# A nanobody against an Eisenbergiella acyl carrier protein

Target, the acyl carrier protein: METVQEKVIHLIQKIGVEEEVKPEASLMDDLGLESLQIYTMLSDLEILFSIRIPEKVLMRVDTVQDMVNEIQKILGVS

Starting nanobody: EVQLVESGGGLVQPGGSLRLSCTASGMISSKNVMGWYRQAPGNQRELAATITSDGSLNYADSVKGRFTISRDKNTVYLQMNSLKPEDTAVYYCHLLLVDANNYVSDYWGQGTQVTVSS

The site joins the target's N-terminal stretch (M1 to K7), a helix end and the loop after it (I47 to R52), and its C-terminal region (Q72 to V77). The nanobody's CDR3 lies along the first and reaches target F49 and V77. CDR1, CDR2 and two framework residues gather around target S50, with CDR1 also meeting the C-terminal tail.

Numbering is sequential along each chain, not an antibody scheme, and every swap is in the binder. All structures and binding outcomes here are computed predictions, not measurements.

## CDR1 and CDR3 at the target's termini

Round 1 is K31L, in CDR1, where the lysine rests against target G76 and V77. The variant is predicted to bind more weakly than the starting design. It has no reliable pose, so its contacts are unknown. The exposed tail may prefer a side chain with a polar tip.

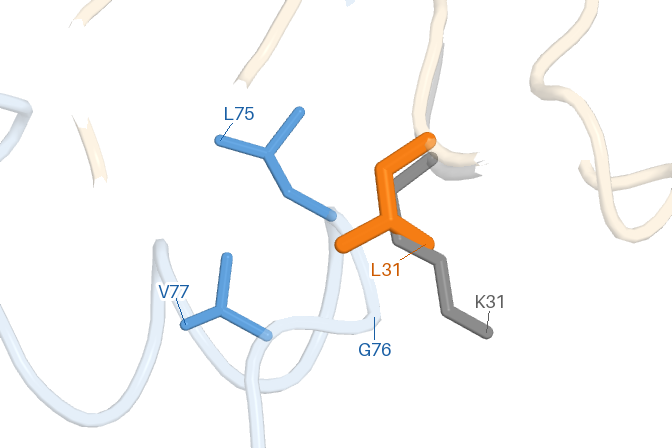
K31L, with the old side chain gray, the new one orange, and target L75, G76 and V77 blue. In every panel, a dashed line is a polar contact in that particular model; the text follows the consensus of the predictions, so the two can differ.

Round 2 is Y103K, in CDR3, where the tyrosine covers target M1, E2 and T3. Predicted affinity after the swap stands far below that of the start. The complex becomes uncertain, suggesting that, in this version of the binder, the broad ring helps seat the loop.

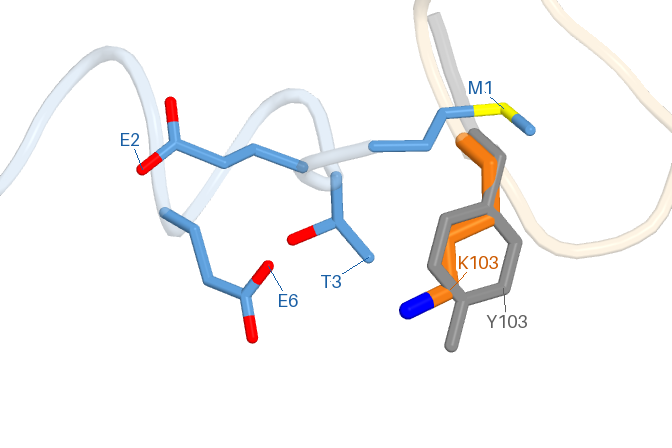
Y103K beside target M1, E2, T3 and E6.

Round 3 is L96I+V104T+S105Y, all in CDR3. L96 contacts target F49, and S105 only grazes target M1. V104 shares a backbone hydrogen bond with target E2 and sits against target V4 and K7. The computed affinity trails the start by a wide margin. No dependable pose emerges. Altered branching at 96, polarity at 104 or bulk at 105 could each be responsible.

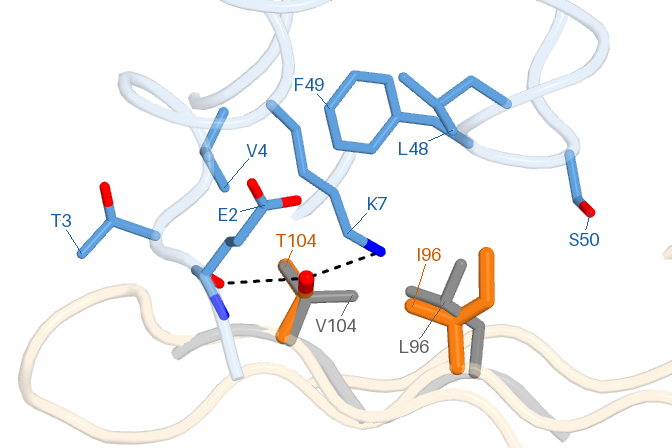
V104T and L96I with target E2, V4, K7 and F49.

Round 4 is Y103N, again replacing the ring over target M1 to T3. The prediction: probably a much worse binder than the start. Its placement is unresolved. Like lysine, the small amide may be unable to stand in for the ring in these surroundings.

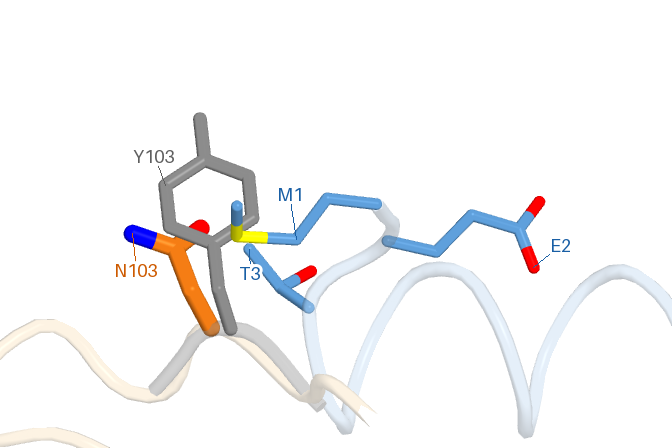
Y103N beside target M1, E2 and T3.

## The target's tail and central loop

Round 5 is K31Y+N58L+V104D. K31 meets the target's tail and V104 its N-terminal stretch, while N58 in CDR2 touches target I51 and R52 and hydrogen-bonds to the I51 backbone. With these swaps, binding is expected to weaken sharply from the start. There is no trustworthy pose. Leucine cannot make the amide's hydrogen bond, and aspartate brings charge to a nonpolar contact, but the three effects cannot be separated.

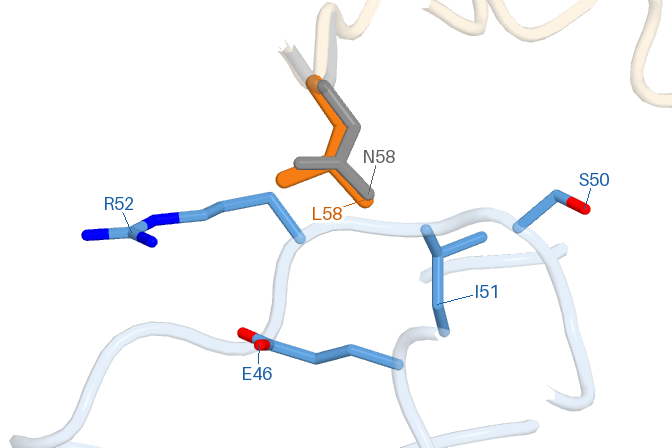
N58L laid onto the earlier design's pose, with target E46, S50, I51 and R52.

Round 6 is K31H, replacing the lysine against target G76 and V77. Its predicted effect on binding is about null, and the starting design stays. Histidine keeps both contacts and adds a hydrogen bond to the target's G76 backbone. A polar, nitrogen-bearing side chain seems acceptable here, though the extra bond brings no clear gain.

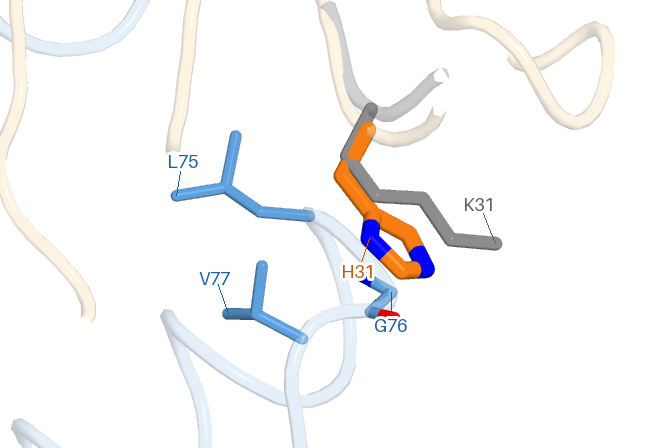
K31H beside target L75, G76 and V77.

Round 7 is L96A, shortening the leucine that lies on target F49. The variant is predicted to bind far more weakly than the start. It settles into no convincing pose. Alanine is probably too short to reach the phenyl ring, giving up a hydrophobic contact.

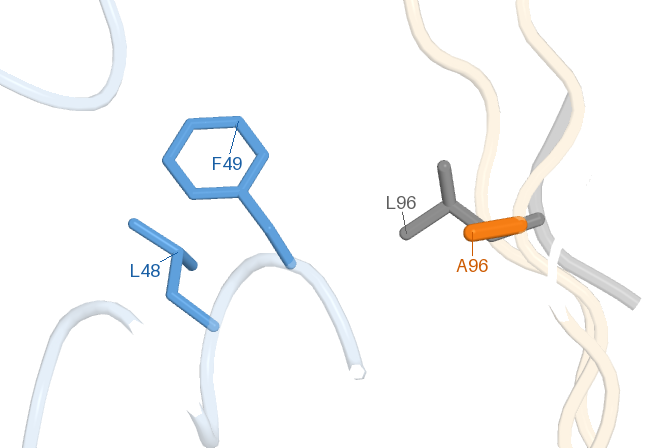
L96A beside target L48 and F49.

Round 8 is S56N, at a CDR2 serine with no consistent target contact. Modelled affinity stands above that of the start, making this the best design so far, and N56 is carried forward. The asparagine hydrogen-bonds to the backbone of target R52 and touches target I74. Its greater length likely spans a gap that serine leaves open.

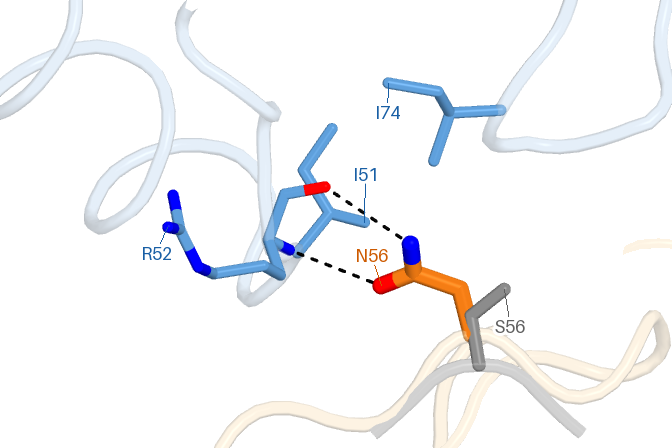
S56N with target I51, R52 and I74.

Round 9 is K31Y, now on its own, at the contact with target G76 and V77. Its predicted affinity falls well short of the best design so far. The pose is unreliable. Since histidine is tolerated, the trouble may be tyrosine's larger, more hydrophobic ring.

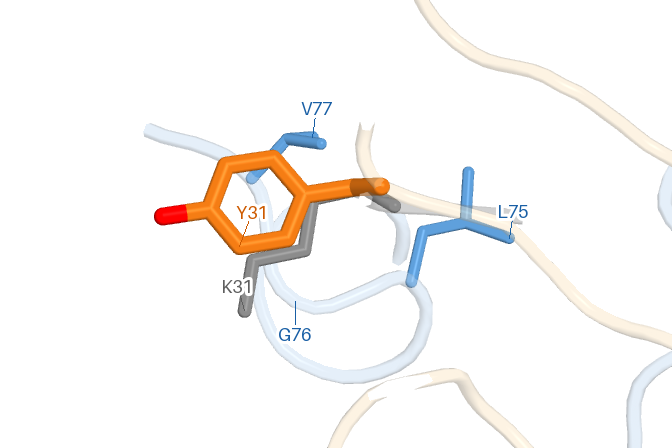
K31Y beside target L75, G76 and V77.

## Packing around target F49 and S50

Round 10 is V104I, enlarging the valine that sits on target V4 and K7 and bonds to the E2 backbone. The forecast: probably a much worse binder than the best design so far. Isoleucine keeps all those contacts and also reaches target F49, so the contacts do not explain the loss. Crowding is one possibility.

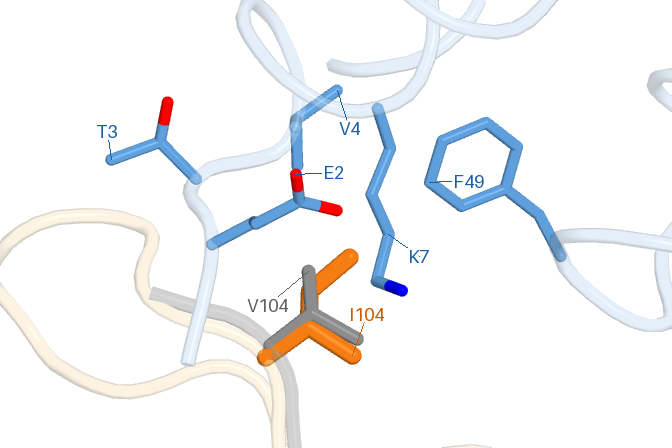
V104I with target E2, V4, K7 and F49.

Round 11 is K31L+L96P+V104T, changing the residues on the target's tail, on its F49, and on its V4 and K7. With this set, modelled binding drops far below the best design so far. No clear pose results. Proline may distort the base of CDR3, though either companion swap could contribute.

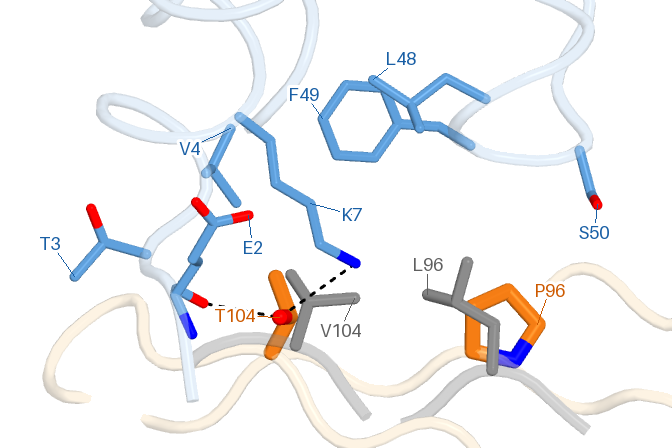
V104T and L96P with target E2, V4, K7 and F49.

Round 12 is V33I, at the CDR1 valine nestled against target S50. Its computed effect is strongly unfavorable relative to the best design so far. The binder's placement becomes doubtful. Several binder residues converge on this serine, perhaps leaving no room for another carbon.

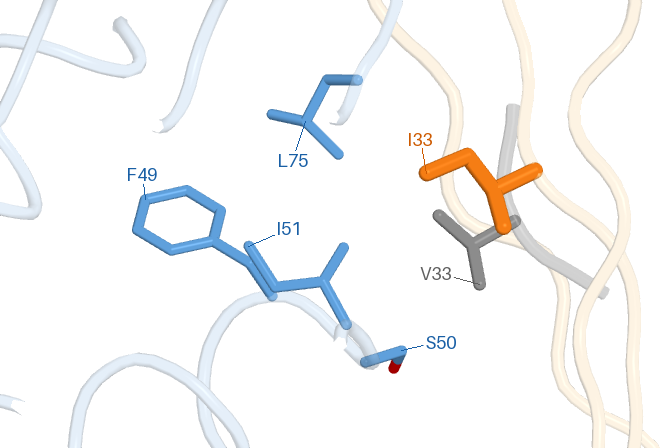
V33I with target F49, S50, I51 and L75.

## Contacts across the three CDRs

Round 13 is N56T, replacing the amide that bonds to target R52's backbone and touches target I74. The variant is expected to bind much more weakly than the best design so far. Its pose cannot be trusted. Threonine, like serine, may lack the reach, and its branching could also hinder the fit.

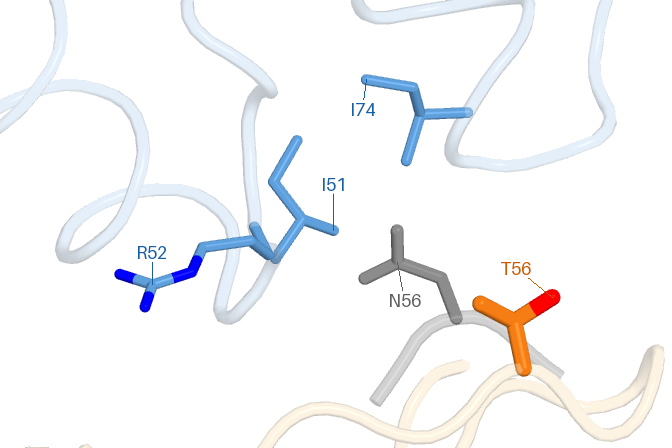
N56T with target I51, R52 and I74.

Round 14 is N102L, at a CDR3 residue that pairs backbone to backbone with target V4. Predicted affinity rises above that of the best design so far, and L102 is kept. The backbone bond survives, and leucine now leans on target V77. The gain plausibly comes from this hydrophobic contact, which lets one residue hold both ends of the target.

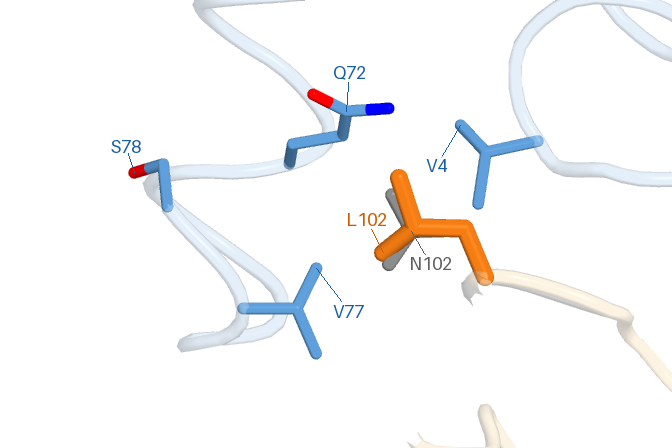
N102L with target V4, Q72, V77 and S78.

Round 15 is N32S+Y103K+D106V. Y103 covers target M1 to T3, while N32 in CDR1 and D106 in CDR3 make no lasting target contact. The computed affinity exceeds that of the best design so far, and all three swaps are carried forward.

K103 touches target M1 and T3 but not E2, while S32 and V106 remain out of contact. Binder H94 gains a hydrogen bond to target S50. Binder T50 loses its packing on S50, N56 its bond to target R52, and V98 a contact with target L75. These shifts do not clearly explain the gain, and no single swap can take credit. Y103K alone fares badly in round 2, so its effect appears to depend on the other swaps present.

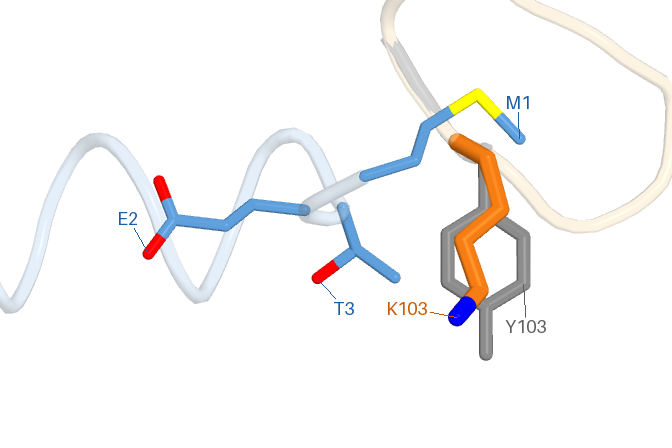
Y103K beside target M1, E2 and T3.

Round 16 is V33G, removing the side chain that meets target S50. The prediction: probably a much worse binder than the best design so far. Glycine makes no stable target contact, although binder T50 regains its packing on S50 and N56 its bond to target R52. An empty space or a looser backbone may outweigh both. With isoleucine also disfavored, position 33 appears sensitive to size.

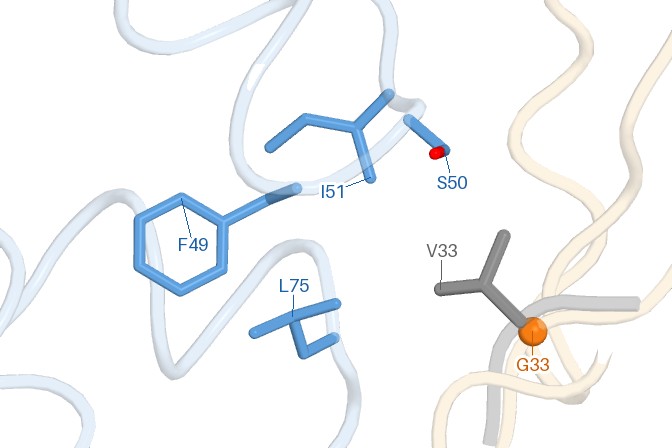
V33G with target F49, S50, I51 and L75.

## What this target wants

The best design overall comes from round 15 and carries N32S+S56N+N102L+Y103K+D106V. It is predicted to bind far better than the start, with a confidently modelled interface.

Final nanobody: EVQLVESGGGLVQPGGSLRLSCTASGMISSKSVMGWYRQAPGNQRELAATITSDGNLNYADSVKGRFTISRDKNTVYLQMNSLKPEDTAVYYCHLLLVDANLKVSVYWGQGTQVTVSS

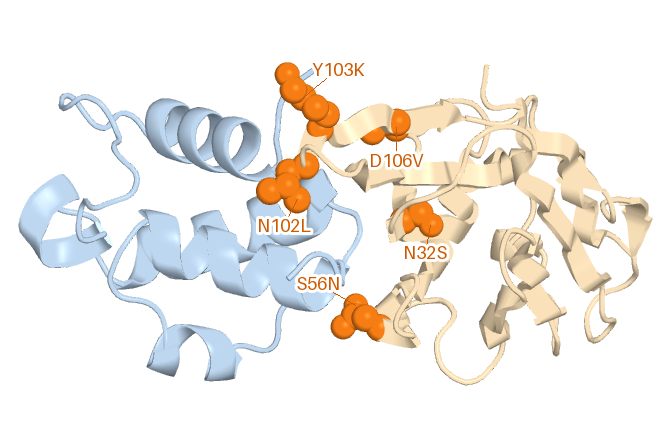
The final complex, target pale blue and binder pale orange, with side chains that differ from the start as orange spheres.

The predictions favor a CDR3 that pairs with the target's N-terminal backbone through positions 102 and 104 and supplies well-fitted aliphatic side chains. These are L96 on target F49, V98 and L102 on target V77, and V104 on target V4 and K7. Position 103 favors tyrosine in the starting context and accepts lysine in the final combination.

Around target S50, the modelled interface combines packing from binder V33 and L47 with hydrogen bonds from binder Y37, T50 and H94. Binder N58 bonds to the backbone of target I51. Asparagine is favored over serine or threonine at 56, although its bond is absent from the final model. At the target's tail, binder position 31 suits lysine or histidine. Binder K64 lies near target R52, a possible repulsion that remains untested.

The predictions argue against leucine or tyrosine at 31, shrinking L96, enlarging V104, and resizing V33 in either direction. At the closely packed positions, fit appears to matter more than added contacts.